# Mutating an antibody against a Silvimonas cupredoxin domain

Our target was a cupredoxin domain-containing protein from Silvimonas.

Target sequence: MRKHLLALALASAALTATAWAEEPYEIKIEFKDGKASPTELVVPTGKKIRVVVSNTGSQAVEFESTQLRKEKVLGPGVTSSVILAPLSAGEYTWFDDFHQTTAKGKIIAK

Starting antibody Fv, with heavy and light chains each numbered sequentially: VH: EVQLQQSGAELVRPGASVKLSCTASGFTGTHLFIHWVKQRPEQGLEWIGRIILELGAARYAPKFQDKATITADTSSNTAYLQLSSLTSEDTAVYYCTRRIEGRGSGMDYWGQGTTLTVSS VL: DIQMTQTTSSLSASLGDRVTISCRASQDIYKYLNWYQQKPDGTVKLLIYYASNLASGVPSRFSGSGSGTDYSLTISNLEQEDIATYFCQQKHKSPITFGGGTKLEIK

In silico complex, binder last:
Amino acid sequence: MRKHLLALALASAALTATAWAEEPYEIKIEFKDGKASPTELVVPTGKKIRVVVSNTGSQAVEFESTQLRKEKVLGPGVTSSVILAPLSAGEYTWFDDFHQTTAKGKIIAK
Amino acid sequence: EVQLQQSGAELVRPGASVKLSCTASGFTGTHLFIHWVKQRPEQGLEWIGRIILELGAARYAPKFQDKATITADTSSNTAYLQLSSLTSEDTAVYYCTRRIEGRGSGMDYWGQGTTLTVSS
Amino acid sequence: DIQMTQTTSSLSASLGDRVTISCRASQDIYKYLNWYQQKPDGTVKLLIYYASNLASGVPSRFSGSGSGTDYSLTISNLEQEDIATYFCQQKHKSPITFGGGTKLEIK
Repeated sequence: MRKHLLALALASAALTATAWAEEPYEIKIEFKDGKASPTELVVPTGKKIRVVVSNTGSQAVEFESTQLRKEKVLGPGVTSSVILAPLSAGEYTWFDDFHQTTAKGKIIAK
Repeated sequence: EVQLQQSGAELVRPGASVKLSCTASGFTGTHLFIHWVKQRPEQGLEWIGRIILELGAARYAPKFQDKATITADTSSNTAYLQLSSLTSEDTAVYYCTRRIEGRGSGMDYWGQGTTLTVSS
Repeated sequence: DIQMTQTTSSLSASLGDRVTISCRASQDIYKYLNWYQQKPDGTVKLLIYYASNLASGVPSRFSGSGSGTDYSLTISNLEQEDIATYFCQQKHKSPITFGGGTKLEIK
């Protein structure tokens, strides 16, 4: 009983700690009709990152990053995500391919 | 089996327009990118543009912005390339090709090509 | 626009040879470089994507390498079916651009 209770407590604390330690660090980017918000996002180094991308506009969006090697198409009203492997310190640019000059930004890992 | 079936050869007069088709079959997954590529012997391969088939959202090379219109019919998985104000410079083989979503992906399936001849 | 240059427009080789086809970009393309084979009948096939990844169904005698501005396609143990024109293509920046092609002939 003490082993099962300790295992449950350790599993709860370990699942909680493991879930928190293994859960990706989440950031959100909204694209709307040629604009992106926010345009700068800070993330920790050494952790997986979940980038939640939403298209709240009426036009197609193509989330792209050369440095991150990511491409995600979003139809109007669609929310999706991409997972990033742990990043080294630095800046990583992204953009909406349909509005490259107005809907862009960077992820800053530190 | 994934296939891209293109419409047949066209012989047209200068100043006319033409609409070429490319039908995808056997495709699985989301977001099919259909690209159009022009080939003339002396000019090599030129990218015209592409469309995201299920969204009808097209992008063009600047050179073809005023020449080409790329459209789609998602119910039949067909992309179209319309070329306007035809001249002898539009005489070429036109390929459609597909690419899956992914920054490092390539054009992994190609249609058989459609020969367009613009002749007076 | 990114210019893609294949300085060798035509290449002649014997069966069993190892051949290397070069491609140079006018600026860094960060390995966003693909290779295509066009057979004499006009059929086109992807050989290599992202500089060095072998496409599905492509024989292992094909390989790609390179980084920065300089890339190459190598065909080891050349076979009759390898008679074709080979094109490089960058996908780093729009518009997508192709090299001028290298026509491979068997002696």

Every structure and effect described here was computed rather than measured, and real binding may differ.

## Heavy F33Y, L53T and R103D

The predicted affinity conferred by heavy F33Y, L53T and R103D trailed far behind that of the starting design, our first template. This variant could not be placed reliably on the target. In the template, heavy Phe33 lay against target Glu62 and Val73, heavy Leu53 had no lasting contact, and heavy Arg103 reached target Glu64, Thr66, Arg69 and Lys70. An aspartate near Glu64 may have been repelled, but we could not separate the three mutations.

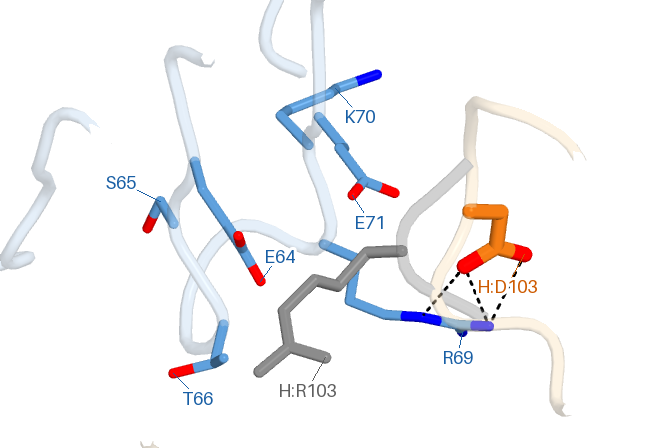
Heavy R103D, with the old side chain in gray, the new one in orange, and target Glu64, Ser65, Thr66, Arg69, Lys70 and Glu71 in blue. In every panel, a dashed line is a polar contact in that particular model; the discussion ignores those that don't recur across predictions.

## Heavy H31N and R59I

With heavy H31N and R59I in place, the binder roughly matched the template in predicted affinity. Asn31 touched target Val73, as the histidine had. In CDR-H2, Ile59 still rested against target Asp97 and Phe98, but gave up the arginine's salt bridge and hydrogen bond to Asp97. Those bonds looked dispensable, and we kept the template.

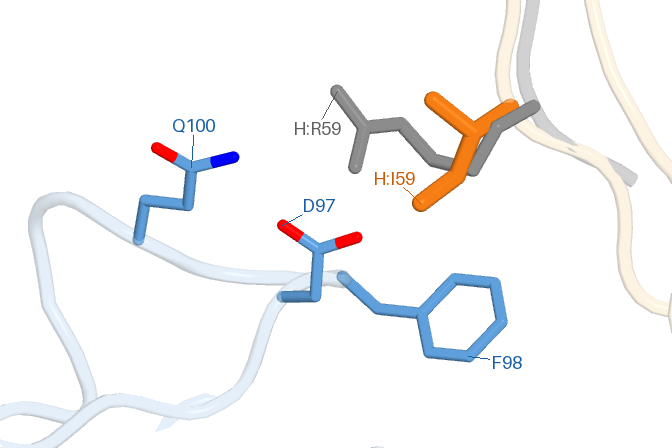
Heavy R59I beside target Asp97, Phe98 and Gln100.

## Heavy G104E

Next came a single change, heavy G104E, and the predicted outcome for binding was an improvement. The glycine, in CDR-H3, had made no lasting contact, whereas the glutamate formed a salt bridge with target Arg69. Pairing with that positive charge probably explained the gain. This variant became the template.

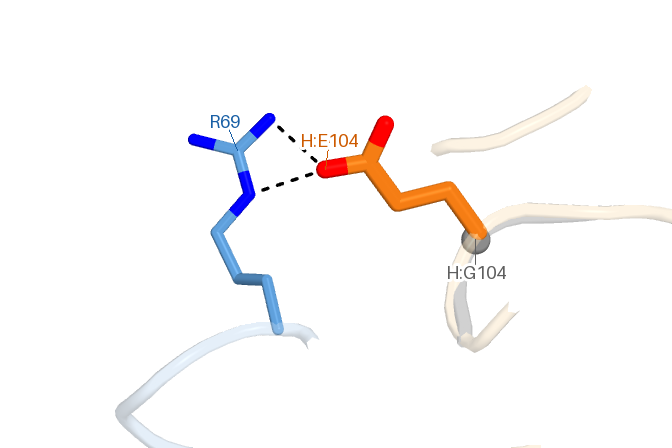
Heavy G104E with target Arg69.

## Heavy F33Y and L55F, light H92D

Carrying heavy F33Y and L55F with light H92D, the binder formed a much weaker predicted interaction than the template did. Heavy Tyr33 added a hydrogen bond to target Glu62, and heavy Phe55 spread beyond target Gly75 onto Ala60 and Val73. Light Asp92 only grazed target Thr66, where the histidine had rested. These contacts did not explain so large a fall.

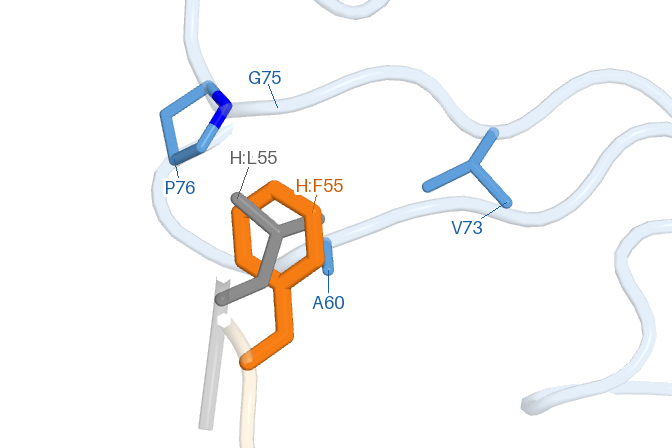
Heavy L55F near target Ala60, Val73, Gly75 and Pro76.

## Heavy H31Y, light H92G

The expected affinity conferred by heavy H31Y and light H92G exceeded that of the template. In CDR-H1, Tyr31 kept the contact with target Val73 and added a hydrogen bond to the backbone of target Gly75. Light Gly92 all but let go of target Thr66, while heavy Phe33 picked up target Glu71. The new hydrogen bond was a plausible contributor, though either mutation could have helped. Both went into the template.

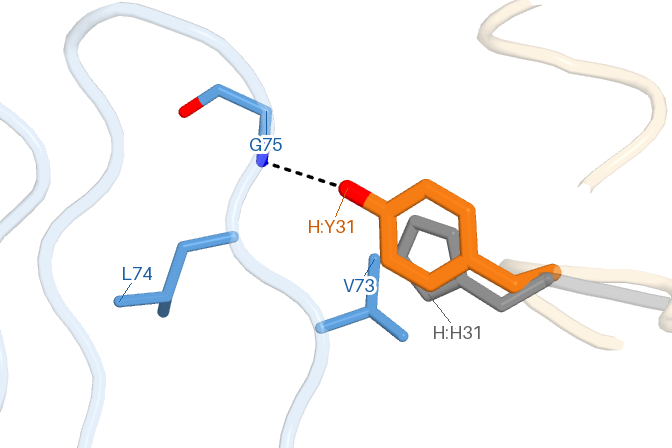
Heavy H31Y alongside target Val73, Leu74 and Gly75.

## Heavy Y31F and R103E, light Y30T

With heavy Y31F and R103E and light Y30T in place, the binder was predicted to underperform the template. Heavy Phe31 lacked the hydroxyl for bonding to target Gly75, and light Thr30 lost the tyrosine's contact with target Thr66. Heavy Arg103 had by now formed a salt bridge with target Glu64, and its replacement put a negative charge near both Glu64 and target Glu71. Any of these could have cost us.

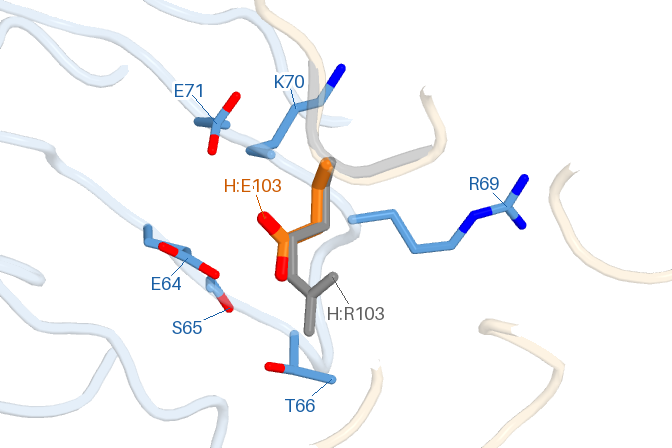
Heavy R103E among target Glu64, Ser65, Thr66, Arg69, Lys70 and Glu71.

## Heavy L55F and R103L, light Y32D

We then saw heavy L55F and R103L combined with light Y32D, and the modelled outcome for binding was a steep decline. Heavy Phe55 again reached target Val73. Heavy Leu103 covered much the same patch as the arginine, but could neither pair with target Glu64 nor hydrogen-bond to target Thr66. Light Asp32 lost the tyrosine's bond to the Thr66 backbone. Nonpolar contact apparently could not make up for the lost polar bonds.

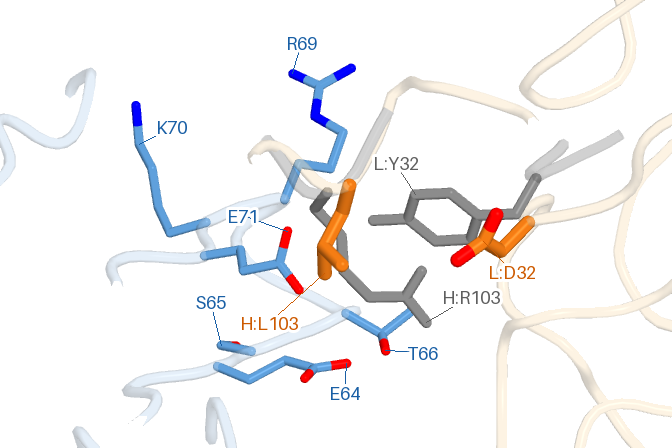
Heavy R103L and light Y32D with target Glu64, Ser65, Thr66, Arg69, Lys70 and Glu71.

## Heavy F33R and R59H

Carrying heavy F33R and R59H, the binder was expected to hold the target about as strongly as the template did. Arg33 exchanged the phenylalanine's packing against target Glu71 and Val73 for salt bridges with target Glu62 and Glu71. His59 lost the bonds to target Asp97 and only brushed that loop. Perhaps gain and loss cancelled, or perhaps neither mattered much. The template stayed.

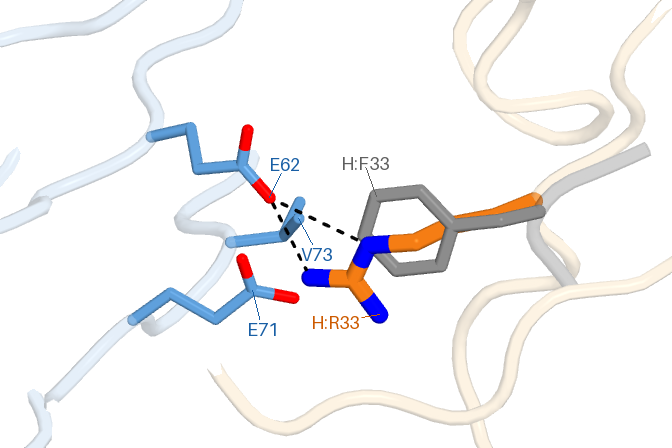
Heavy F33R beside target Glu62, Glu71 and Val73.

## Heavy Y31F, light Y32D

The computed affinity conferred by heavy Y31F and light Y32D trailed that of the template. Heavy Phe31 still touched target Val73 but lost the hydrogen bond to target Gly75. In CDR-L1, Asp32 came away from target Thr66 altogether. Both tyrosines had bonded to target backbone, which suggested that at least one of them mattered.

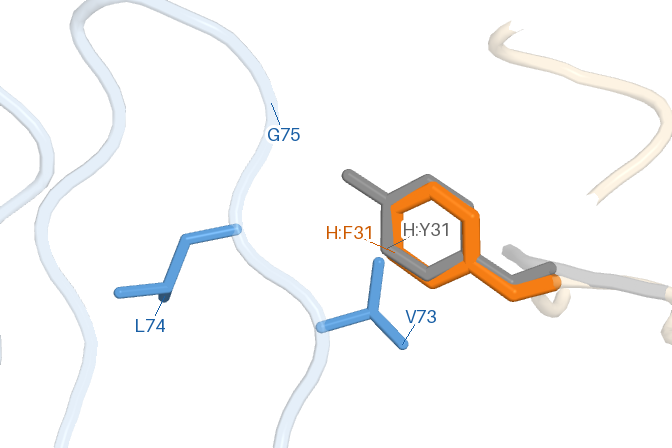
Heavy Y31F near target Val73, Leu74 and Gly75.

## Heavy G29D

With heavy G29D in place, the binder essentially matched the template in our predictions. Neither glycine nor aspartate at this CDR-H1 position made lasting contact with the target, so the new charge presumably had nothing to act on. We kept the template.

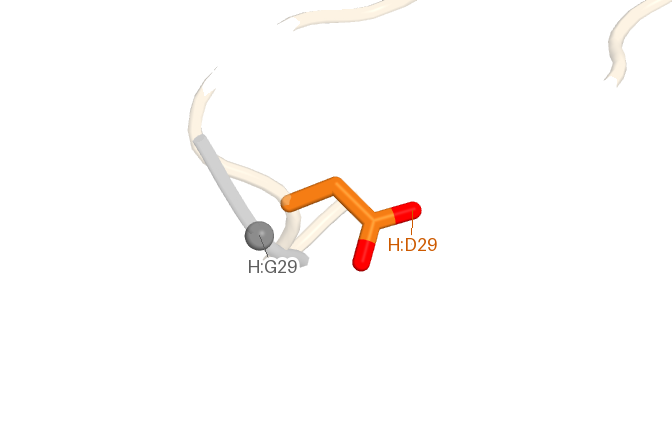
Heavy G29D, with no target residue near enough to be drawn.

## Heavy E101L, light Y30V and G92S

The next changes were heavy E101L with light Y30V and G92S, and the predicted result was a decline in binding. Heavy Glu101 had lain against target Lys72 and Val73, hydrogen-bonding to the Val73 backbone, whereas the leucine touched target Glu71 instead. Light Val30 lost target Thr66, and light Ser92 stayed as marginal as the glycine. A looser hold on either the Val73 strand or the Thr66 loop could have been responsible.

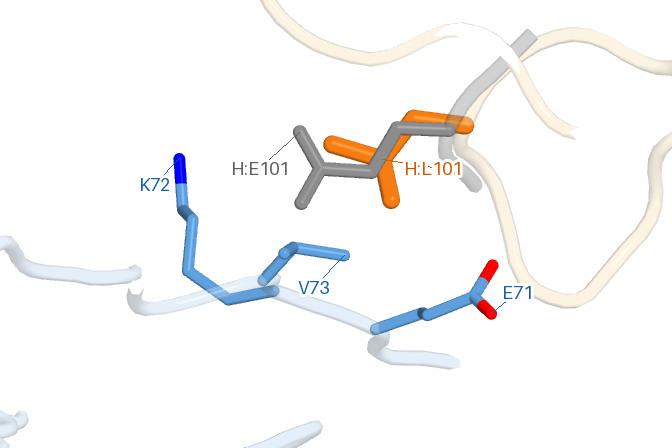
Heavy E101L with target Glu71, Lys72 and Val73.

## Heavy E104K, light Y32F and Y50R

Carrying heavy E104K with light Y32F and Y50R, the binder formed a far weaker modelled interaction than the template did. Its position on the target was too uncertain for us to read new contacts. Heavy Glu104 and light Tyr50 had both bonded to target Arg69, and making them positive plausibly turned attraction into repulsion. Light Phe32 also lacked the hydroxyl of the tyrosine that had bonded to target Thr66.

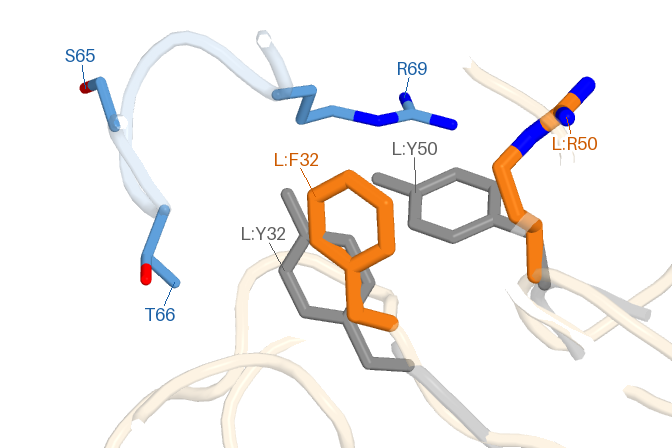
Light Y32F and Y50R with target Ser65, Thr66 and Arg69.

## Light Y32W and G92S

The predicted affinity conferred by light Y32W and G92S fell short of the template's. Trp32 lay against target Thr66 and Arg69 but lost the hydrogen bond to the Thr66 backbone, and light Tyr30 lost its contact there too. Ser92 added no real contact. The larger ring seemed a poor substitute for tyrosine, although we could not clear the serine of blame.

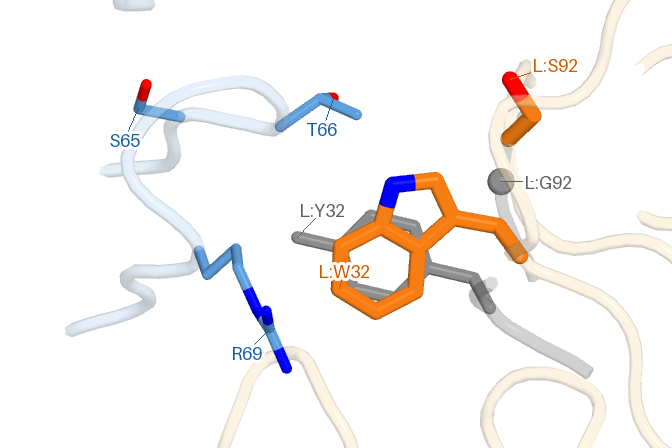
Light Y32W and G92S near target Ser65, Thr66 and Arg69.

## Heavy F33Y and R59S

With heavy F33Y and R59S in place, the binder was expected to perform about as well as the template, which we retained. Tyr33 stayed on target Val73 and hydrogen-bonded to target Glu62 and Glu71, while Ser59 gave up target Asp97 and Phe98 entirely. So tyrosine could be accommodated at heavy position 33, and the earlier large drops involving it may have come from its companions.

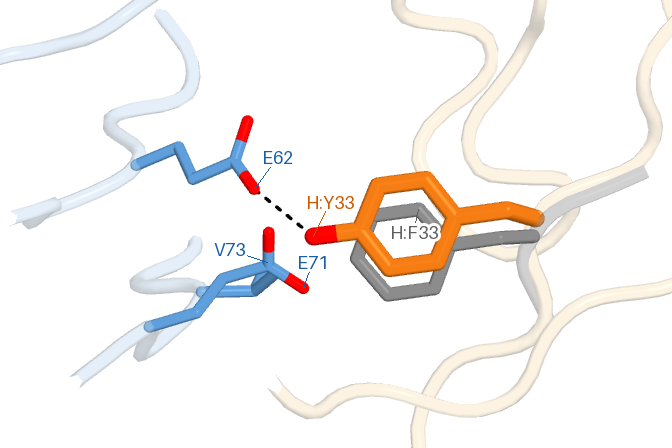
Heavy F33Y beside target Glu62, Glu71 and Val73.

## Heavy R99V

One change was made, heavy R99V, and the computed outcome for binding was a decline. In CDR-H3, Arg99 had formed a salt bridge with target Glu71, which the short, uncharged valine could not reach. Heavy Phe33 also lost Glu71, as did the backbone hydrogen bond from heavy Gly102. The arginine therefore seemed to support its neighbours' contacts as well as supplying its own.

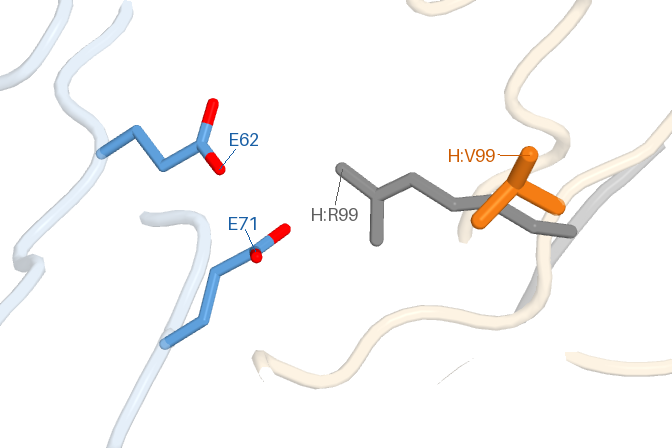
Heavy R99V with target Glu62 and Glu71.

## Heavy R103P

Carrying heavy R103P, the binder formed a weaker predicted interaction than the template did. Proline touched target Arg69, Lys70 and Glu71, but lost the salt bridge to target Glu64 and the hydrogen bond to target Thr66. It may also have constrained CDR-H3. This variant isolated position 103, and it agreed with the aspartate, glutamate and leucine variants: arginine's reach and positive charge appeared hard to replace.

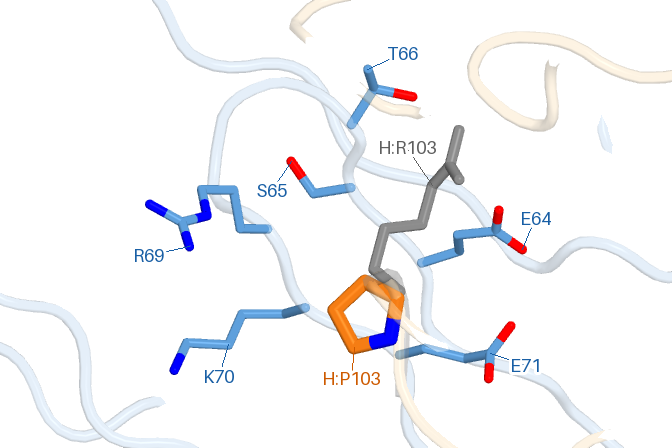
Heavy R103P among target Glu64, Ser65, Thr66, Arg69, Lys70 and Glu71.

## Heavy G29D and F33L, light K91R

The modelled affinity conferred by heavy G29D and F33L with light K91R exceeded that of the template. Heavy Asp29 again made no lasting contact, and heavy Leu33 left target Glu71 and only skimmed target Val73. In CDR-L3, Arg91 formed a salt bridge with Glu71, which the lysine had not engaged. That bridge was a tempting explanation, but the mutations arrived together. All three entered the template.

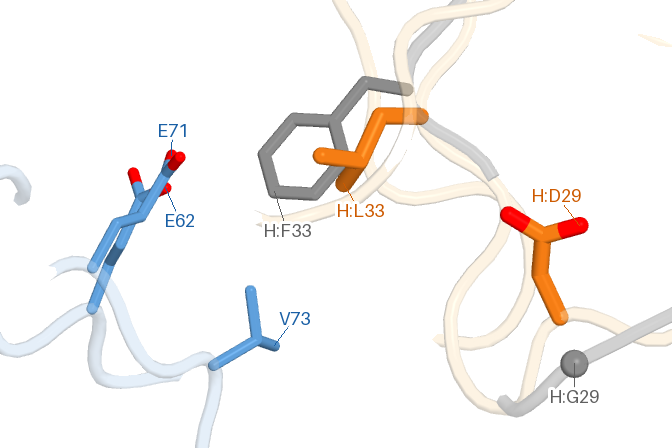
Heavy F33L and G29D, shown with target Glu62, Glu71 and Val73.

## Light R91K

With light R91K in place, the binder roughly matched the template in predicted affinity. The restored lysine only brushed target Glu71, so the salt bridge went at little apparent cost. That bridge alone was thus unlikely to explain the previous gain. Since heavy G29D had been neutral by itself, heavy F33L may have contributed, though the contacts did not show how. We kept Arg91.

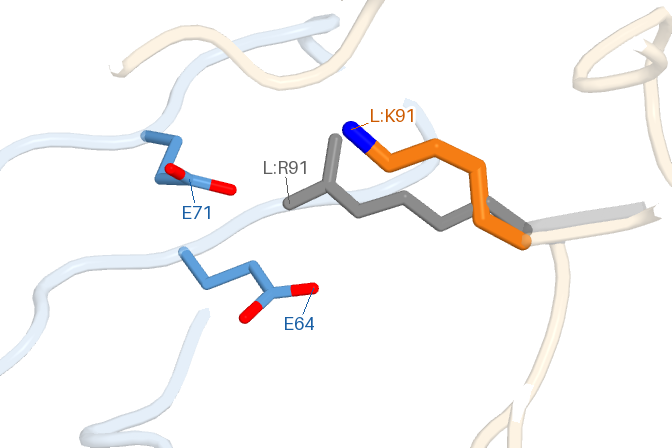
Light R91K near target Glu64 and Glu71.

## The resulting design

Our best design carried heavy G29D, H31Y, F33L and G104E, with light K91R and H92G. It was predicted to bind far better than the starting design, through a confidently modelled interface.

Its sequence was: VH: EVQLQQSGAELVRPGASVKLSCTASGFTDTYLLIHWVKQRPEQGLEWIGRIILELGAARYAPKFQDKATITADTSSNTAYLQLSSLTSEDTAVYYCTRRIEGRESGMDYWGQGTTLTVSS VL: DIQMTQTTSSLSASLGDRVTISCRASQDIYKYLNWYQQKPDGTVKLLIYYASNLASGVPSRFSGSGSGTDYSLTISNLEQEDIATYFCQQRGKSPITFGGGTKLEIK

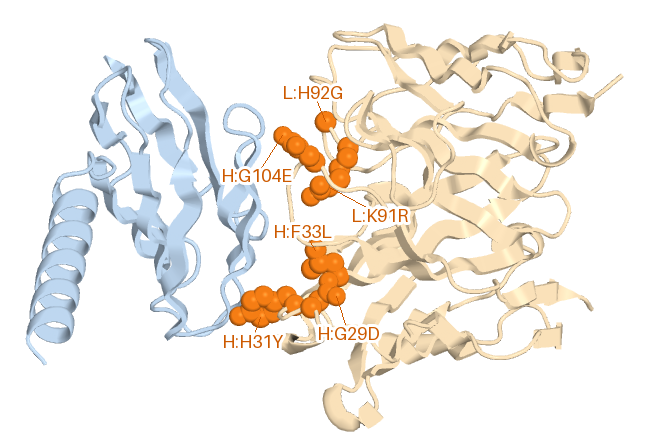
The whole final complex, with the target in pale blue, the binder in pale orange, and side chains that differ from the start as orange spheres.

## What this target wants from a binder

The predictions favored matching charges from CDR-H3. Heavy positions 99 and 103 called for arginines, facing target Glu71 and Glu64, and heavy position 104 for a glutamate, facing target Arg69. Single mutations supported each of these choices.

With less certainty, because the mutations came in groups, they favored side chains able to hydrogen-bond to the target backbone: heavy Tyr31 at target Gly75, heavy Glu101 at target Val73, and light Tyr32 at target Thr66. Light Tyr30 and Tyr50 also looked worth keeping, against target Thr66 and Arg69 respectively. Heavy Arg50 paired with target Glu62 and Asp97, and heavy Ile52 and Ala57 met target Phe98, but these were never varied. Heavy positions 29, 33 and 59 and light position 91 appeared more forgiving.

The predictions argued against removing either CDR-H3 arginine, placing acidic side chains beside target Glu64 and Glu71, or crowding target Arg69 with positive charge. Phenylalanine at heavy position 55 appeared only in variants that fared much worse, so leucine remained the safer choice. Across the series, broader contact alone did not promise stronger predicted binding, and the models tended to favor keeping the central charges paired and the backbone hydrogen bonds intact.